# Side-chain swaps in a minibinder against a DUF7768 protein

The starting design is a 91-residue minibinder that rests its first and fourth helices against a mostly helical surface of the target, a DUF7768 domain-containing protein from Bacillota.

Target sequence: MKLVYVCSPYKGDVEYNTSKAQGYCRFVCNQGDLPFAPHLHNTQFLDDSVKEEREDGKFLGLQMLSRSDELWAFGGKISEGMMTEIDAAKGLGIPIMFYSDRCERRGE

Starting binder: LSKFASNVAQLLTRVLLFLARNGLKLKDITLDQFLEALERQLAKMREEGKISDKGYERVLRFVRRMVEEAKRAGSTPKEAVIEMFDEAAFQ

The binder's Ala5, Ala9, Phe85 and Ala89 gather around target Phe59, while its Leu16 lies against a second patch, target Ala88, Gly91 and Leu92. All structures and outcomes here come from computation, and none was measured. Each mutant carries swaps in the binder and is compared with the incumbent, the best design so far.

## 1. Phe85Leu

Phe85, on the fourth helix, lies against target Phe59, Leu62 and Gln63. What happens when leucine replaces it?

The swap is expected to enhance affinity greatly, and this mutant becomes the incumbent. Leucine keeps the same partners, and binder Leu17 gains contact with target Ala88. A smaller hydrophobic side chain may let the surfaces settle together more comfortably.

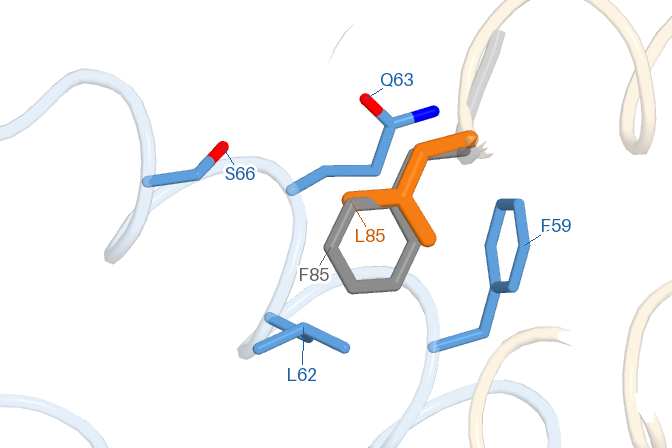
Phe85Leu, with the old side chain in gray, the new in orange, and target Phe59, Leu62, Gln63 and Ser66 in blue. Dashes in these pictures mark polar contacts in a single prediction; the discussion ignores those that don't recur across predictions.

## 2. Ala20Tyr and Ile82Tyr

Ala20, on the first helix, meets target Asp87 and Lys90, while Ile82, on the fourth, grazes target Ser66 and Arg67. What if both become tyrosine?

This is a far poorer predicted binder, and the incumbent stays. The mutant cannot be placed reliably on the target. The rings may be too bulky, though either swap could be responsible.

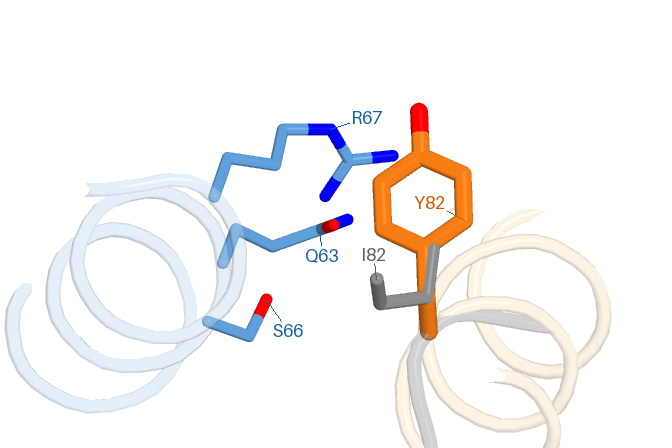
Ile82Tyr, with the mutant laid onto the earlier design's pose, beside target Gln63, Ser66 and Arg67.

## 3. Leu1Asn

Leu1, at the binder's tip, touches target Asp56 and Phe59. How does polar asparagine compare?

Predicted affinity is about the same, so leucine remains. Asn1 makes no consistent contact with the target, suggesting that this terminal side chain contributes little.

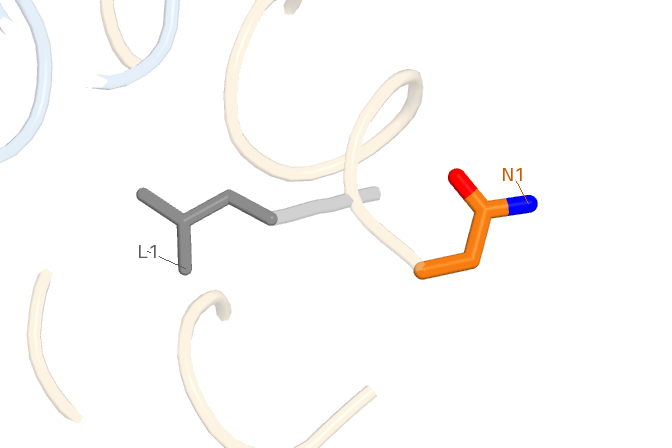
Leu1Asn, with the old binder laid onto the new pose and no target residue near enough to draw.

## 4. Ala9Tyr

Ala9 sets its methyl group from the first helix against target Phe59. What does an aromatic ring do here?

The predicted effect is negative, and the swap is dropped. Tyr9 reaches target Lys58, Phe59 and Leu62, but binder Ala5 loses its contact with Phe59. The ring probably wedges the helix away from a surface it already fits.

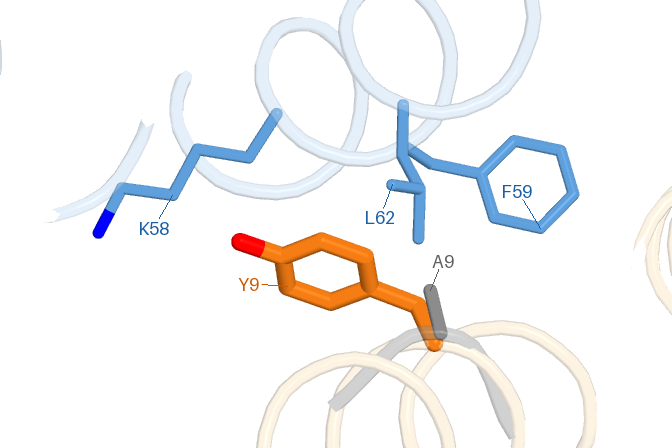
Ala9Tyr beside target Lys58, Phe59 and Leu62.

## 5. Ala5Ser and Leu85Ser

Ala5, on the first helix, and Leu85 both touch target Phe59, with Leu85 also meeting target Leu62 and Gln63. What follows from serine at both?

The pair is computed to be strongly unfavorable and is set aside. No dependable bound arrangement emerges. Small polar groups plausibly undo the hydrophobic cluster, but the two effects cannot be separated.

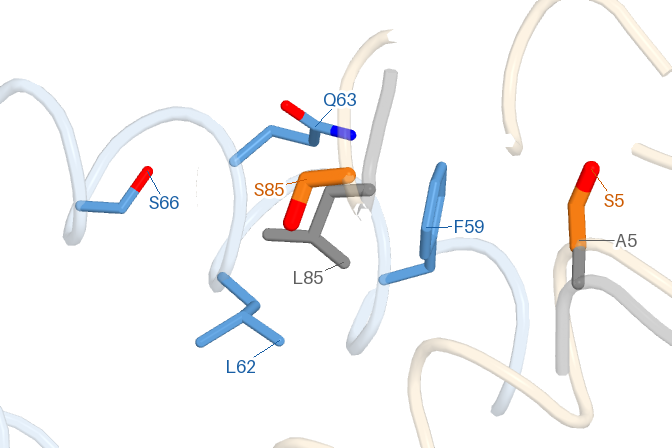
Leu85Ser and Ala5Ser with target Phe59, Leu62, Gln63 and Ser66.

## 6. Ser6His

Ser6, on the first helix, only brushes target Glu55. How does histidine fare in its place?

The mutant is a better predicted binder and takes over as incumbent. His6 lies against target Glu52, Glu55 and Asp56 and hydrogen-bonds to Asp56. A longer side chain able to donate a hydrogen bond likely suits this acidic patch.

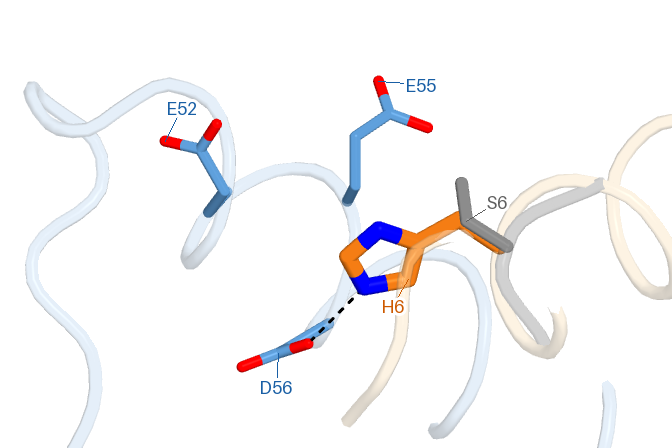
Ser6His with target Glu52, Glu55 and Asp56.

## 7. Leu16Thr and Leu17Ile

Further along that helix, Leu16 contacts target Ala88, Gly91 and Leu92, and Leu17 contacts target Thr84, Asp87 and Ala88. What if they become threonine and isoleucine, both branched near the backbone?

The predicted effect is neutral, and neither is kept. Thr16 retains its partners, while Ile17 lets go of target Thr84. Both swaps may be tolerated, or their effects may cancel.

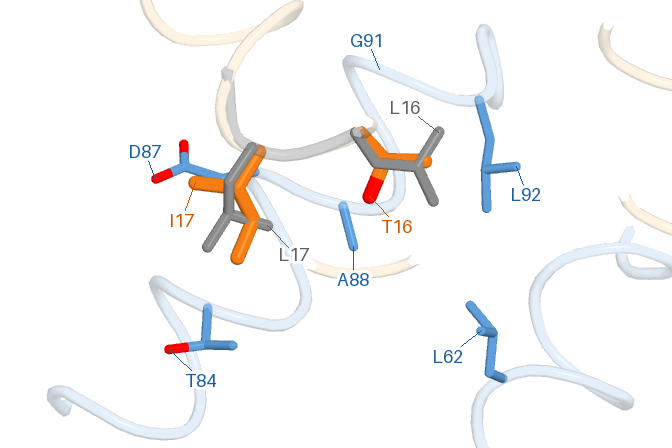
Leu16Thr and Leu17Ile with target Leu62, Thr84, Asp87, Ala88, Gly91 and Leu92.

## 8. Leu16Met

Suppose Leu16 alone changes. How does unbranched methionine serve against the same target Ala88, Gly91 and Leu92?

It is expected to reduce affinity sharply, so leucine stays. Met16 touches the same residues, though binder Lys25 loses contact with target Gly91. The longer chain may disturb the neighboring binder loop, but the contacts hardly explain so large a drop.

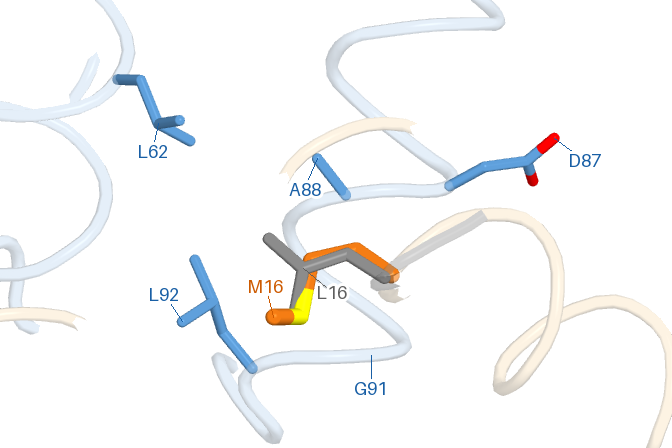
Leu16Met among target Leu62, Asp87, Ala88, Gly91 and Leu92.

## 9. Leu17Val

Leu17 spans target Thr84, Asp87 and Ala88. What comes of shortening it to valine?

The swap is computed to be favorable, giving a new incumbent. Val17 touches only target Asp87, and binder Leu1 loses its backbone hydrogen bond to target Asp56. These losses do not explain the gain, though less hydrophobic bulk beside a charged residue may help.

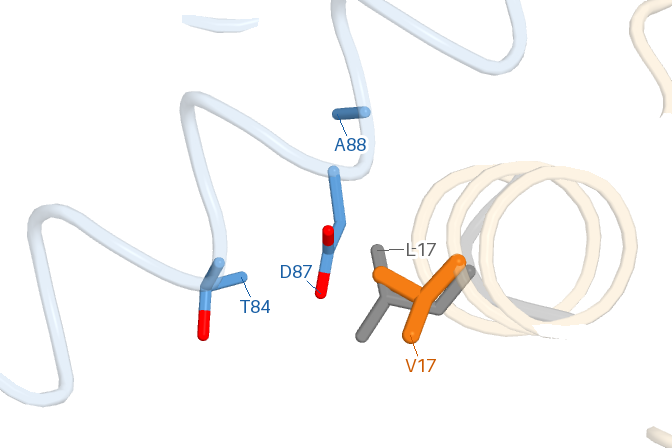
Leu17Val facing target Thr84, Asp87 and Ala88.

## 10. Leu24Phe

Leu24, in the loop after the first helix, skims target Lys90 and Gly91. Does phenylalanine change matters?

Expected affinity hardly moves, and the incumbent stands. Phe24 stays just as marginal to those residues, so the position probably lies outside the main interface.

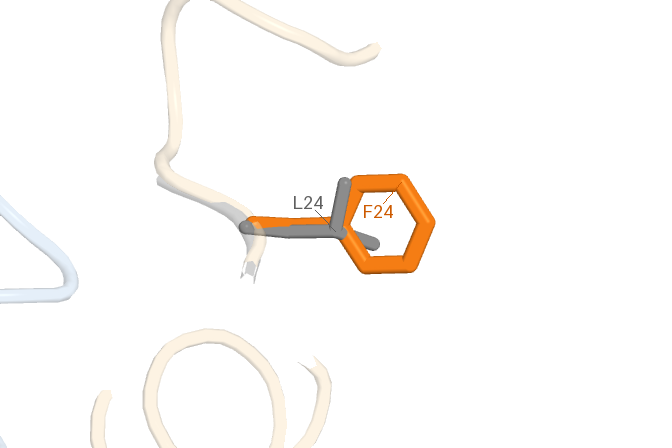
Leu24Phe, with no target residue close enough to be shown.

## 11. Leu12Phe and Ala20Lys

On the first helix, Leu12 just reaches target Leu62, and Ala20 sits against target Asp87 and Lys90. What do phenylalanine and lysine bring?

The predicted effect is strongly negative, and both are discarded. Phe12 still scarcely meets the target. Lys20 forms a salt bridge with target Asp87 but approaches the like charge of target Lys90. Meanwhile binder Arg21 loses its own bridge to that aspartate, and binder Lys25 leaves target Gly91. Competition and repulsion are plausible causes, although Phe12 may share the blame.

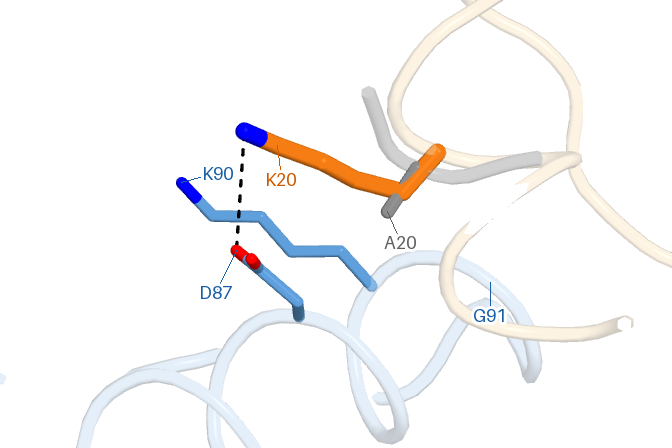
Ala20Lys near target Asp87, Lys90 and Gly91.

## 12. Thr13Leu and Lys78Thr

Thr13, on the first helix, lightly touches target Leu62 and Thr84, and Lys78, on the fourth, grazes target Ser66, Leu92 and Ile94. How do leucine and threonine compare?

They make a poorer predicted binder, leaving the incumbent in place. Leu13 settles against target Thr84, but Thr78 holds no lasting contact and binder Leu26 parts from target Leu92. The losses may outweigh the new packing, though neither swap is tested alone.

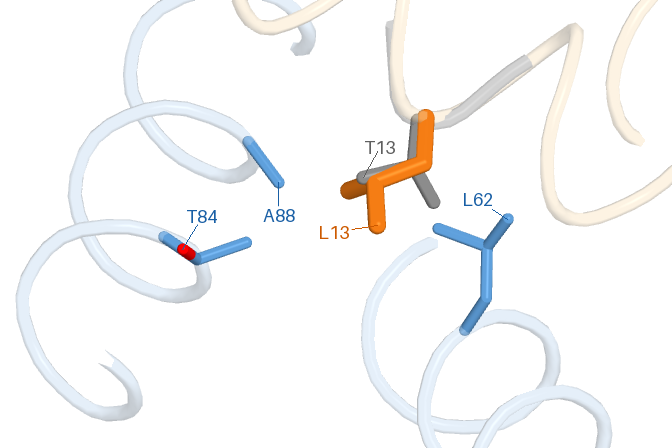
Thr13Leu with target Leu62, Thr84 and Ala88.

## 13. Leu1Pro

Leu1 still rests against target Asp56 and Phe59. What if the chain begins with rigid proline?

Computed affinity is essentially unchanged, and the swap is not adopted. Pro1 keeps both partners. Binder Asp86 loses its hydrogen bond to target Gln63, which hints that this bond is dispensable.

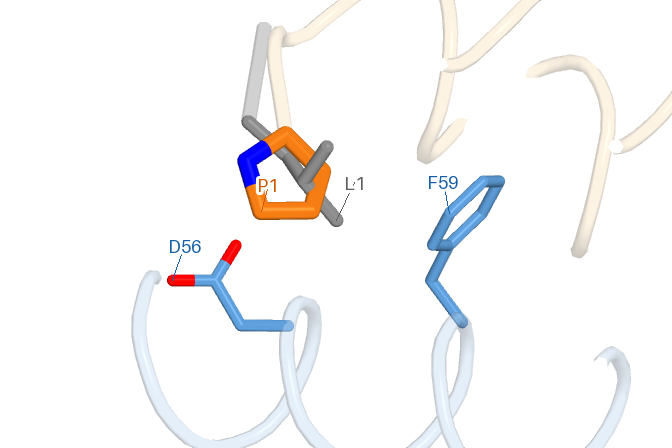
Leu1Pro beside target Asp56 and Phe59.

## 14. Lys78His and Ala89Pro

Lys78 sits at the fringe of target Ser66, Leu92 and Ile94, while Ala89, in the binder's tail, touches target Phe59. What happens with histidine and proline?

Together they are expected to enhance affinity, and both enter the incumbent. His78 hydrogen-bonds to the backbone of target Ser66 and leans on target Leu92. Pro89 stays against target Phe59, and binder Leu1 regains its backbone bond to target Asp56. Either the histidine's contacts or a stiffer tail could account for the gain.

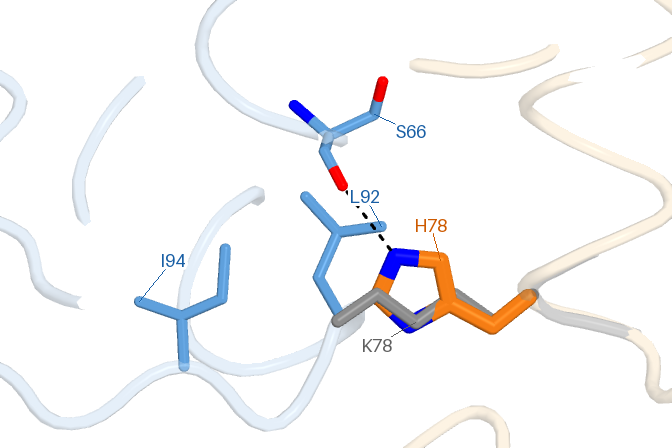
Lys78His with target Ser66, Leu92 and Ile94.

## 15. Leu1Phe

Leu1 now has that backbone bond as well as its contacts with target Asp56 and Phe59. How does a larger, aromatic residue perform?

The mutant is a comparable predicted binder, so Leu1 is retained. Phe1 preserves those interactions and adds target Leu60. Extra contact at a presumably mobile chain end seems to count for little.

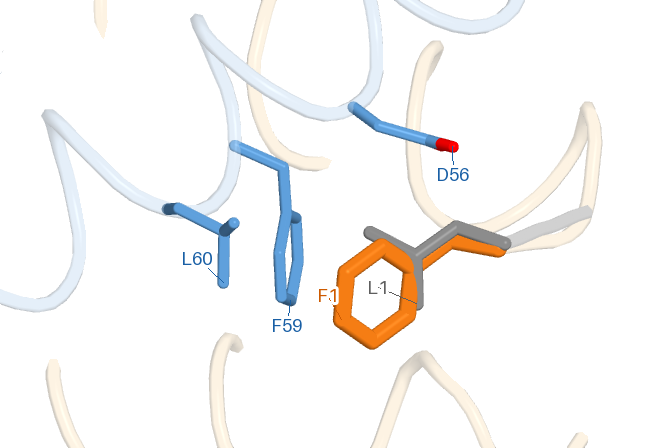
Leu1Phe beside target Asp56, Phe59 and Leu60.

## 16. His78Lys

His78 bonds to the backbone of target Ser66 and touches target Leu92. What if lysine returns while binder Pro89 remains?

The reversal is computed to be neutral, and the incumbent keeps histidine. Lys78 touches target Leu92 without making the hydrogen bond. This points to Pro89 as the likelier source of the pair's advantage.

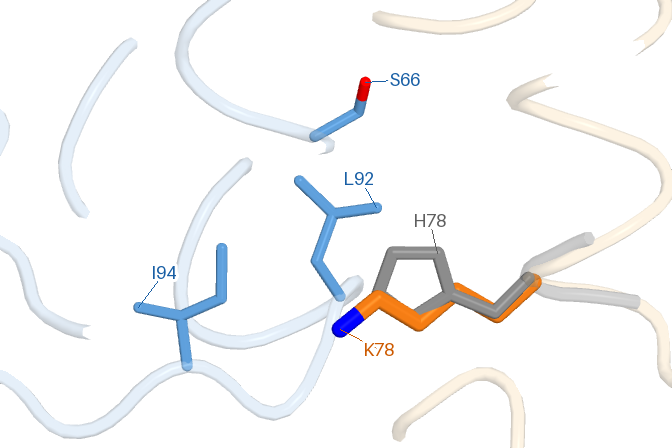
His78Lys with target Ser66, Leu92 and Ile94.

## 17. Ala9Ser

Ala9 lies against target Phe59. What is the effect of adding a hydroxyl group?

No real change in affinity is predicted, and alanine stays. Ser9 maintains the contact. Considered alongside tyrosine, it suggests that small size matters more here than polarity.

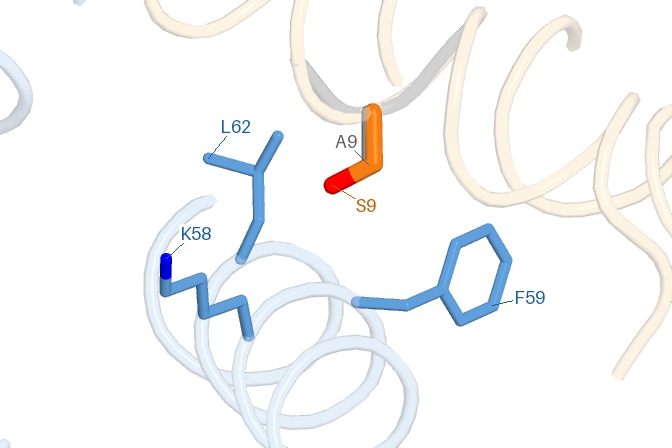
Ala9Ser beside target Lys58, Phe59 and Leu62.

## What the target wants from a binder

The best design is mutant 14, a far better predicted binder than the start, carrying Ser6His, Leu17Val, Lys78His, Phe85Leu and Ala89Pro.

Final binder: LSKFAHNVAQLLTRVLVFLARNGLKLKDITLDQFLEALERQLAKMREEGKISDKGYERVLRFVRRMVEEAKRAGSTPHEAVIEMLDEAPFQ

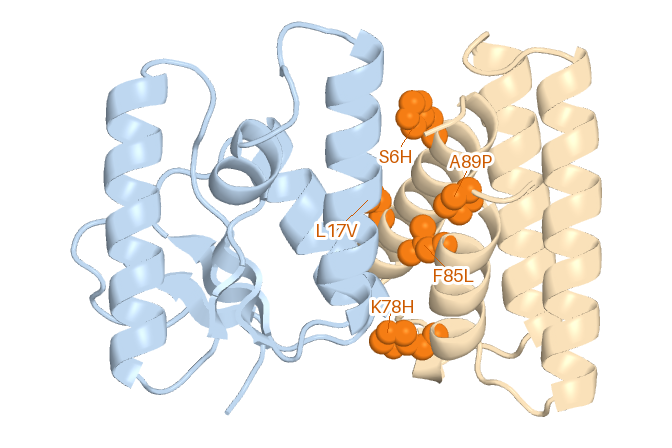
The whole final complex, with the target pale blue, the binder pale orange and side chains that differ from the start as orange spheres.

Around target Phe59, the predictions favor a compact, largely nonpolar cluster: leucine over phenylalanine at binder position 85, a small residue at 9 alongside Ala5, and probably proline at 89. The nearby acidic patch favors histidine at binder position 6.

Along target Asp87 to Leu92, they favor leucine over methionine at binder position 16 and valine at 17. Binder Arg21 adds a salt bridge to target Asp87, and binder Leu26 a backbone hydrogen bond to target Gly91. Binder positions 1 and 24 tolerate the swaps tried, and 78 accepts histidine or lysine.

The predictions discourage bulk at binder position 9 and, on the evidence of paired swaps only, large residues at 20 and serines at 5 and 85. Overall, they favor side chains that fit without displacing their neighbors.